The target is chromate reductase.

Target sequence: MSLLIIAGSSRKASINRRLQQRLAEVAQSNGEQCYAYAPEELDAPLYNGDYEDENGVPTNIQKLASAVQEASKIIVVTPEYNASIPPLLKNAIDWSSRLDTNPWTGKTVLLAGASPGQFGAVRSMNHLRSVFANLGAWVAPAIASIAKTDAAKIAELDAAFLTKFIAQGD

Starting minibinder sequence: SNEWGEGQPIIMIFKTPAEFDFFLELMELIEESLAEGYTLEEFAERAQAILEEYIAEYQLNEEEQERFRRKKQIAIDAYEEKINQ

The two are predicted to dock like this:
Amino acid sequence: MSLLIIAGSSRKASINRRLQQRLAEVAQSNGEQCYAYAPEELDAPLYNGDYEDENGVPTNIQKLASAVQEASKIIVVTPEYNASIPPLLKNAIDWSSRLDTNPWTGKTVLLAGASPGQFGAVRSMNHLRSVFANLGAWVAPAIASIAKTDAAKIAELDAAFLTKFIAQGD
Amino acid sequence: SNEWGEGQPIIMIFKTPAEFDFFLELMELIEESLAEGYTLEEFAERAQAILEEYIAEYQLNEEEQERFRRKKQIAIDAYEEKINQ
Repeated sequence: MSLLIIAGSSRKASINRRLQQRLAEVAQSNGEQCYAYAPEELDAPLYNGDYEDENGVPTNIQKLASAVQEASKIIVVTPEYNASIPPLLKNAIDWSSRLDTNPWTGKTVLLAGASPGQFGAVRSMNHLRSVFANLGAWVAPAIASIAKTDAAKIAELDAAFLTKFIAQGD
Repeated sequence: SNEWGEGQPIIMIFKTPAEFDFFLELMELIEESLAEGYTLEEFAERAQAILEEYIAEYQLNEEEQERFRRKKQIAIDAYEEKINQ
């Protein structure tokens, strides 16, 4: 029933944080219960096995895993850093896989991304397809990329195509 | 808000994995073409050849071909911008 929306950047001015918000607005306007996961809550120490041995899995990661487990569908909204997945997001995913029950297995995951440049994070999303496939998630076939954009343009994105994108896997 | 036609975002919905893979292959072609110094025409010819491979491999119908042609044009425009920097 519930839609979880995760953004891979904690910057307040982030284009992808605004895209997370826009997706949540569209989902809510269509009567869907959704949760826009606070990107600041993805923050965790860089994964290190010695850290895990001494401290266990960080509380923030346990909360993320619970949210993923409870959601019926997940949208991951990502920037592209150096042609790849931003470290905040990748680190959170890496940590979450250390739990006894992998929360991603069997989940439907939708990928969306935005950038001011011409390619809208497609290389980051390509890497995420591989990561999520390895974790046993069902990555939805339609991928949304918003290029040559900014936060103001994201705020004005048309609801019709976003509604169709969000509806995948229903 | 802005004026239409100036600063409009490029919205790309890749409806299938093949369509997404096609665009990724065009991005690889951009990197190769910049390294080789291809002209815009040379890039466009190679992009068209890749499109023809996908049309044949996946037996794309006209609606699918239109979506792929749009992605090809986005890549051509991107290459043009890069070679004019």

All structures and binding effects described here are computed rather than measured, and may be in error.

## Round 1: positions 11 and 20

A binder with leucine in place of Ile11 and threonine in place of Phe20 is strongly disfavored by the calculation, so the starting design remains the parent. Leu11, on the binder's strand, meets the same target residues as isoleucine. Phe20, on the first helix, lies against the target's Val122, Met125, Asn126, Arg129 and Ile143, a surface that threonine only grazes. Loss of the ring is the likelier cause, although this round does not separate the edits.

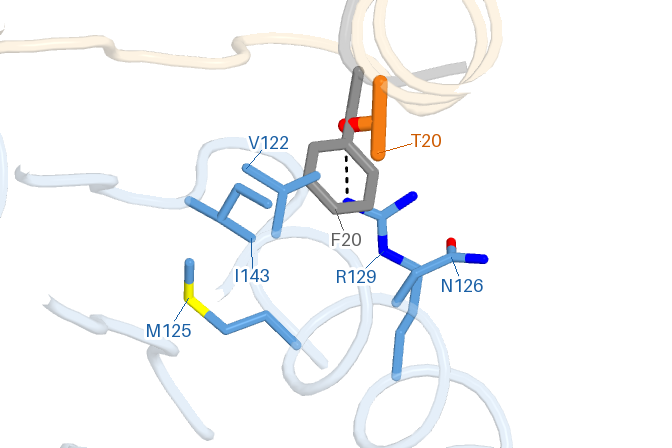
Threonine (orange) in place of binder Phe20 (gray), with target Val122, Met125, Asn126, Arg129 and Ile143 in blue. The close-ups each come from a single predicted structure, whose polar contacts are dashed; the description keeps to bonds found in a majority of the models.

## Round 2: positions 14 and 81

With tyrosine in place of Phe14 and asparagine in place of Glu81, computed binding goes down sharply. Tyr14 preserves the strand's contacts with target Val122 and Ile143 and adds Ser145. On the third helix, Glu81 makes a hydrogen bond to target Gln118 and a salt bridge to Lys148, and the shorter, neutral asparagine makes neither. The cost could come from these losses, from placing a hydroxyl near nonpolar residues, or from both.

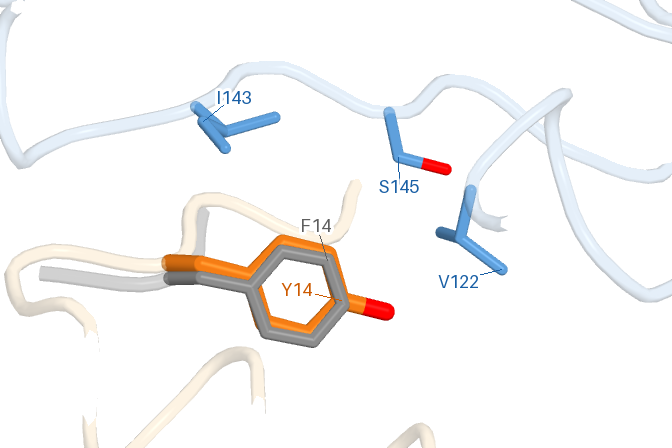
Tyrosine in place of binder Phe14, beside target Val122, Ile143 and Ser145.

## Round 3: position 15

Glutamine in place of Lys15 improves predicted binding. The lysine, in the loop after the binder's strand, sits close to the target's Lys164, which is also positively charged. Glutamine is neutral and merely brushes target Pro141 and Ala142, so the gain probably reflects relief of repulsion more than new packing. This variant becomes the parent.

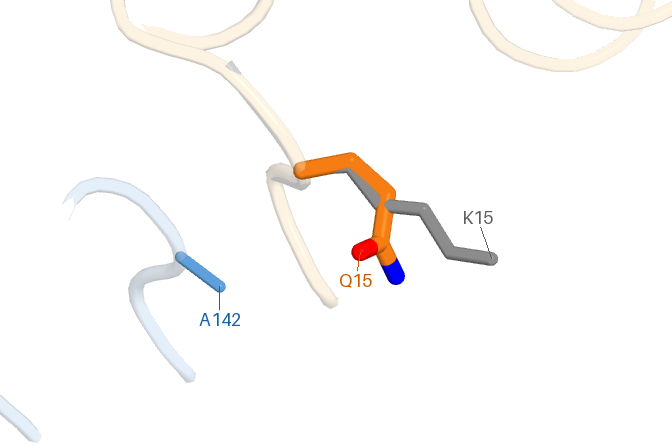
Glutamine in place of binder Lys15, near target Ala142.

## Round 4: positions 11 and 14

The variant with methionine in place of Ile11 and tyrosine in place of Phe14 is far inferior by the score. Both strand positions keep their partners, but binder Met12, between them, loses its packing against target Phe119 and Ser145. Tyr14 has now appeared in two poor variants, which casts suspicion on its hydroxyl, though a second edit accompanies it each time.

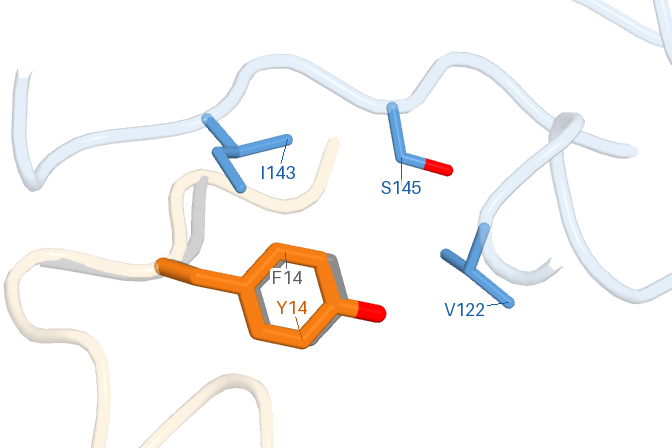
Target Val122, Ile143 and Ser145 around tyrosine in place of binder Phe14.

## Round 5: positions 13 and 81

Predicted binding is greatly reduced by glutamine in place of Ile13 together with proline in place of Glu81. Ile13 rests against target Ala144 and Phe161, while the polar glutamine retains only Phe161. Proline gives up the bonds to target Gln118 and Lys148 and, lacking a backbone amide hydrogen, may also disturb the third helix. Either edit could explain the decline.

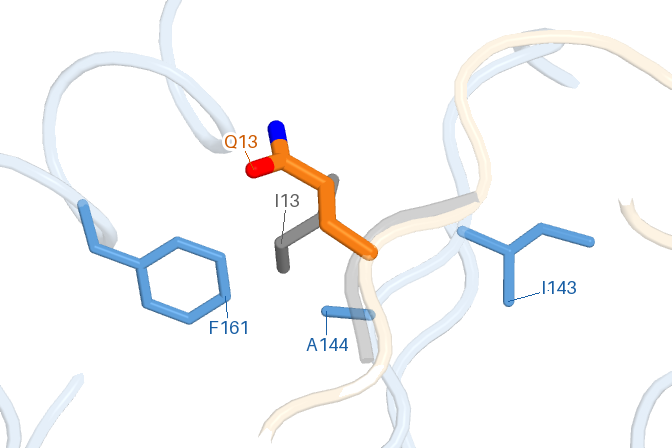
Glutamine in place of binder Ile13, with target Ile143, Ala144 and Phe161.

## Round 6: positions 12 and 15

The calculation strongly disfavors tyrosine in place of Met12 combined with lysine in place of Gln15. Tyr12 keeps the backbone hydrogen bond to target Ser145 but trades contact with Phe119 for Ala147, against which binder Ile10 no longer packs. Lys15 reverses the edit of round 3 and plausibly contributes, although it shows no close approach to target Lys164 here. The tyrosine's own share is uncertain.

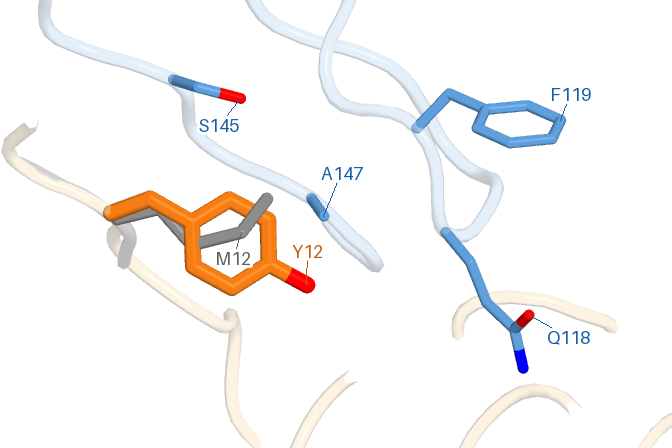
Tyrosine in place of binder Met12, among target Gln118, Phe119, Ser145 and Ala147.

## Round 7: position 20

Threonine in place of Phe20, now as a single edit, sends computed binding far down. The small, branched side chain loses target Met125 and scarcely reaches Val122, Asn126, Arg129 and Ile143. Phenylalanine appears to supply the nonpolar bulk needed to span the target's helix and strand, and its removal could be enough to explain round 1.

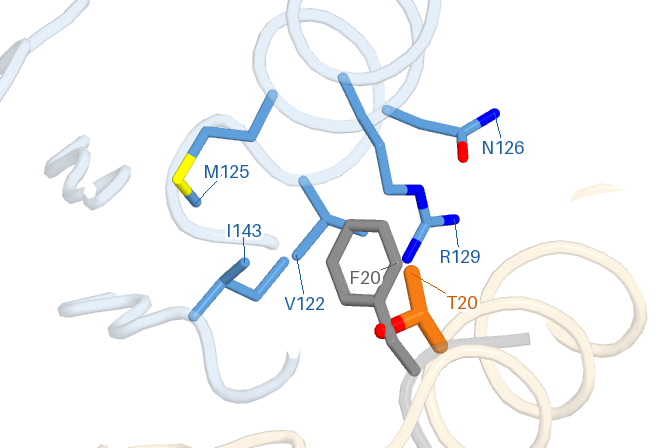
Threonine in place of binder Phe20, facing target Val122, Met125, Asn126, Arg129 and Ile143.

## Round 8: positions 14 and 21

Glutamine in place of Phe14 and alanine in place of Asp21 give a design that is far inferior by the score. Its position on the target cannot be modelled reliably, so the new contacts are unknown. In the parent, Phe14 covers target Val122 and Ile143, and Asp21, on the first helix, forms a salt bridge with target Arg129. Removing the ring and the charge together may leave too little to hold this region in place.

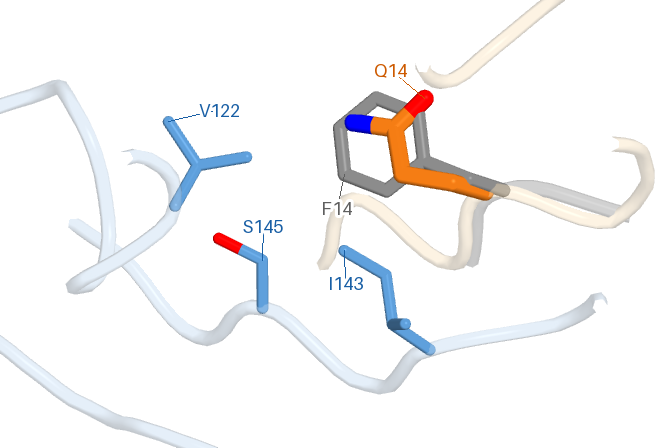
Glutamine in place of binder Phe14, shown with target Val122, Ile143 and Ser145.

## Round 9: position 14

With leucine in place of Phe14, predicted binding is greatly reduced. Leucine keeps both the backbone hydrogen bond and the side-chain contact with target Ile143 but falls short of Val122, and binder Met12 loses target Phe119. Since leucine is also nonpolar, the position seems to need the reach and shape of the phenyl ring as well as its hydrophobicity.

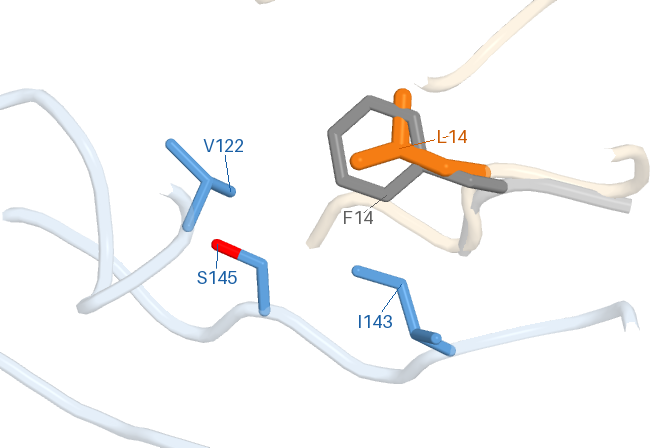
Leucine in place of binder Phe14, next to target Val122, Ile143 and Ser145.

## Round 10: positions 27 and 78

Phenylalanine in place of Met27, paired with glutamine in place of Ala78, is disfavored by the calculation. On the first helix, Phe27 retains target Phe119 and Arg123 but loses Val122. On the third, Gln78 adds a hydrogen bond to the backbone of target Gln118. Binder Met12 again parts from target Phe119, suggesting that one or both larger side chains unsettle the local packing by more than the new bond repays.

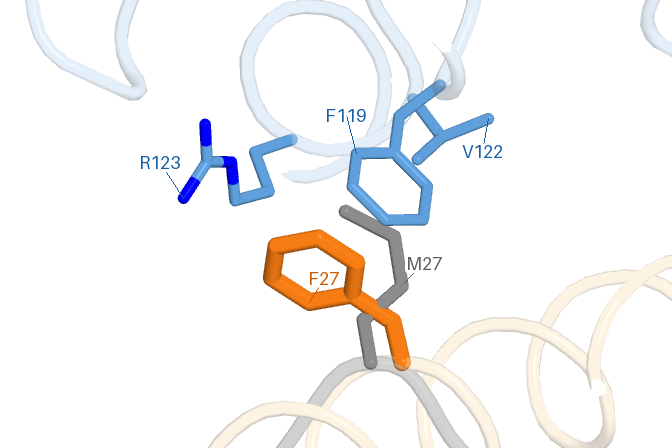
Phenylalanine in place of binder Met27, with target Phe119, Val122 and Arg123.

## Round 11: position 78

Computed binding goes down with isoleucine in place of Ala78. Alanine touches both Gln118 and Phe119 of the target, whereas isoleucine touches only Gln118. Binder Met12 and Phe23 also lose target Phe119, and binder Met27 loses target Val122. A small residue here probably lets the binder close around this target loop, a reading that also fits round 10.

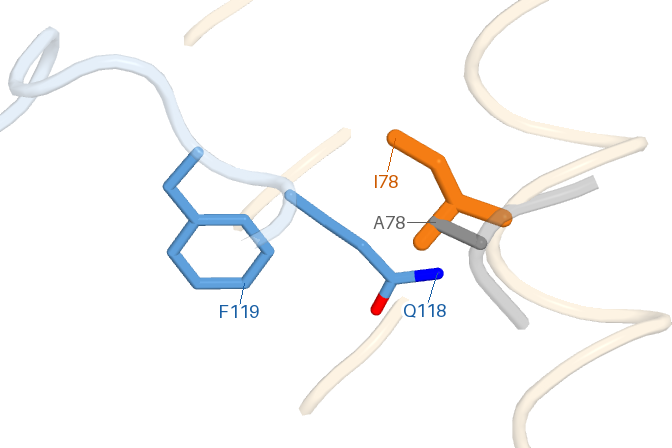
Isoleucine in place of binder Ala78, beside target Gln118 and Phe119.

## Round 12: position 20

Aspartate in place of Phe20 is strongly disfavored by the calculation. The ring's broad contact gives way to a hydrogen bond with target Asn126 and a salt bridge with Arg129. Binder Asp21 meanwhile loses its own bridge to that arginine, so the charge pairing merely moves. Together with the threonine result, this suggests that small polar residues cannot replace the packing at this site, even when they find partners.

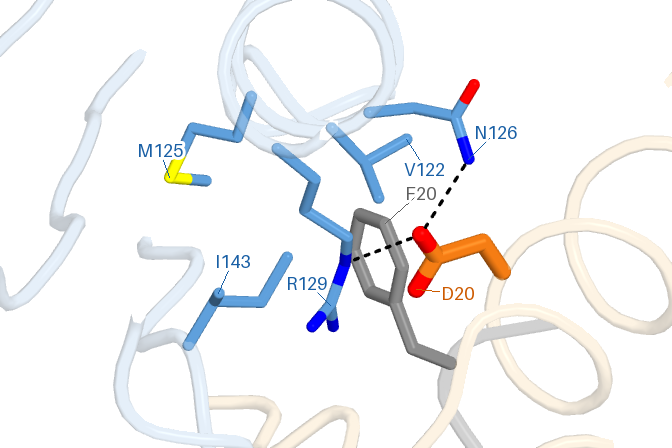
Aspartate in place of binder Phe20, opposite target Val122, Met125, Asn126, Arg129 and Ile143.

## Round 13: position 9

The design with phenylalanine in place of Pro9 is far inferior by the score. Pro9, in the loop before the strand, contacts target Lys153, and phenylalanine extends this to Thr149 and Leu157. The contacts therefore do not explain the result. One possibility is that proline's restricted backbone helps to set the shape of the loop.

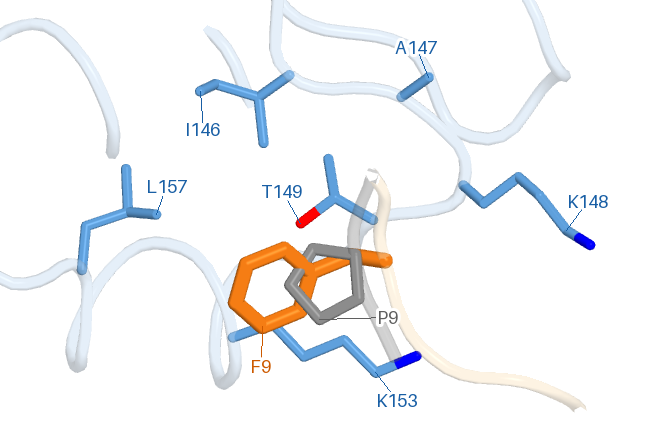
Phenylalanine in place of binder Pro9, with target residues including Thr149, Lys153 and Leu157.

## Round 14: positions 10 and 11

With glycine in place of Ile10 and leucine in place of Ile11, computed binding goes up. Gly10 keeps the backbone hydrogen bond to target Ala147 but sheds the packing against Ala147 and Lys148, while Leu11 holds target Ile146 and Phe161 and releases Leu157. Nearer the binder's amino terminus, Gly7 loses its hydrogen bond to target Lys153, and Trp4 settles against target Ala142, Lys164 and Phe165. Glycine's flexibility may let the loop bring the tryptophan to this surface, but neither edit can be credited alone. Both are carried into the new parent.

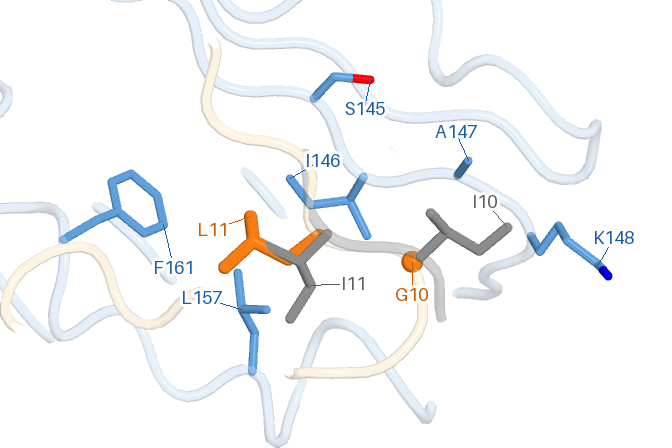
Glycine in place of binder Ile10 and leucine in place of Ile11, with target Ser145 through Lys148, Leu157 and Phe161.

## Round 15: positions 27 and 30

Isoleucine in place of Met27 and tyrosine in place of Ile30 are together favored by the calculation, and this variant becomes the parent. Ile27 keeps target Phe119 and Arg123 while losing Val122, and Tyr30, a helical turn away, meets target Phe119 as its predecessor does. No new partner accounts for the gain, which might come from contact between the aromatic rings or from the lower flexibility of isoleucine. Evidently, losing Val122 at position 27, as also happens in round 10, need not make a design inferior.

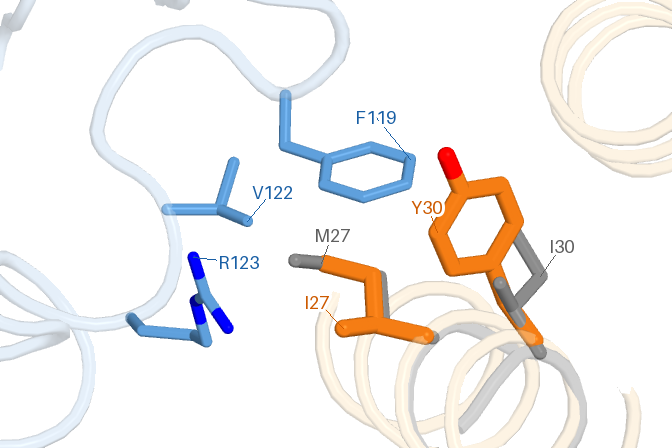
Isoleucine in place of binder Met27 and tyrosine in place of Ile30, near target Phe119, Val122 and Arg123.

## Round 16: positions 8 and 81

Arginine in place of Gln8 and tryptophan in place of Glu81 greatly reduce predicted binding. In the parent's amino-terminal loop, Gln8 lies against target Asp158 and hydrogen-bonds to its backbone, whereas arginine contacts target Phe161 instead. Trp81 only skims target Gln118 and cannot form the salt bridge to Lys148. Every replacement of Glu81 has accompanied a large decline, although always alongside another edit.

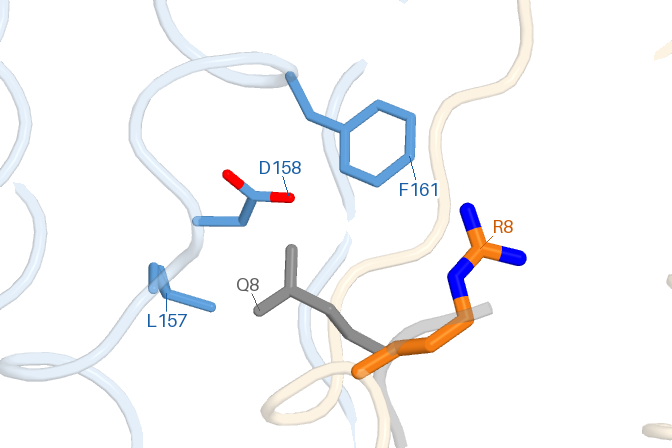
Arginine in place of binder Gln8, with target Leu157, Asp158 and Phe161.

## What the predictions favor

The best design is that of round 15, which carries Gly10, Leu11, Gln15, Ile27 and Tyr30 and is far superior to the start by the score.

Final sequence: SNEWGEGQPGLMIFQTPAEFDFFLELIELYEESLAEGYTLEEFAERAQAILEEYIAEYQLNEEEQERFRRKKQIAIDAYEEKINQ

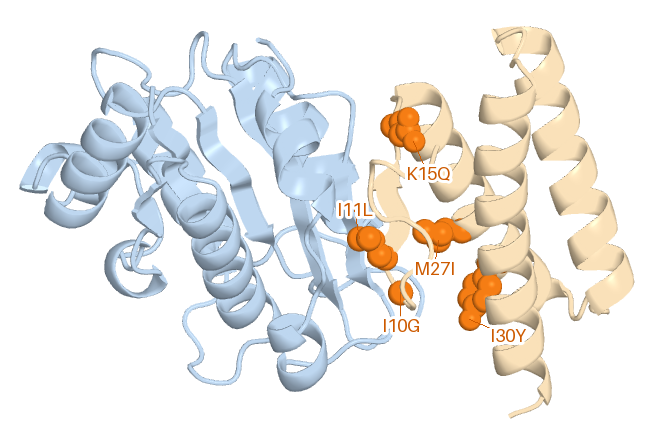
The final complex, with the target in pale blue, the binder in pale orange and the side chains that differ from the start as orange spheres.

The predictions favor a binder that pairs its backbone with the target's strand at Ile143, Ser145 and Ala147, with nonpolar side chains at binder positions 11 to 13. The clearest requirements are the binder's Phe14 and Phe20, each spanning target Val122 and Ile143. Around target Phe119, the favored arrangement is binder Met12, Phe23, Ile27 and Tyr30, with a small residue at position 78. The binder's loops fare best with proline at 9, neutral glutamine at 15, and Gly10 paired with Leu11, a combination in which Trp4 reaches the target.

The best design also pairs its acidic Glu3, Asp21, Glu31 and Glu81 with target Lys164, Arg129, Arg123 and Lys148, respectively, though none of these bridges is tested alone. The predictions argue against small polar residues at binder position 20, leucine at 14, phenylalanine at 9, lysine at 15 and added bulk at 78, and, less directly, against tyrosine or glutamine at 14 and the removal of Glu81.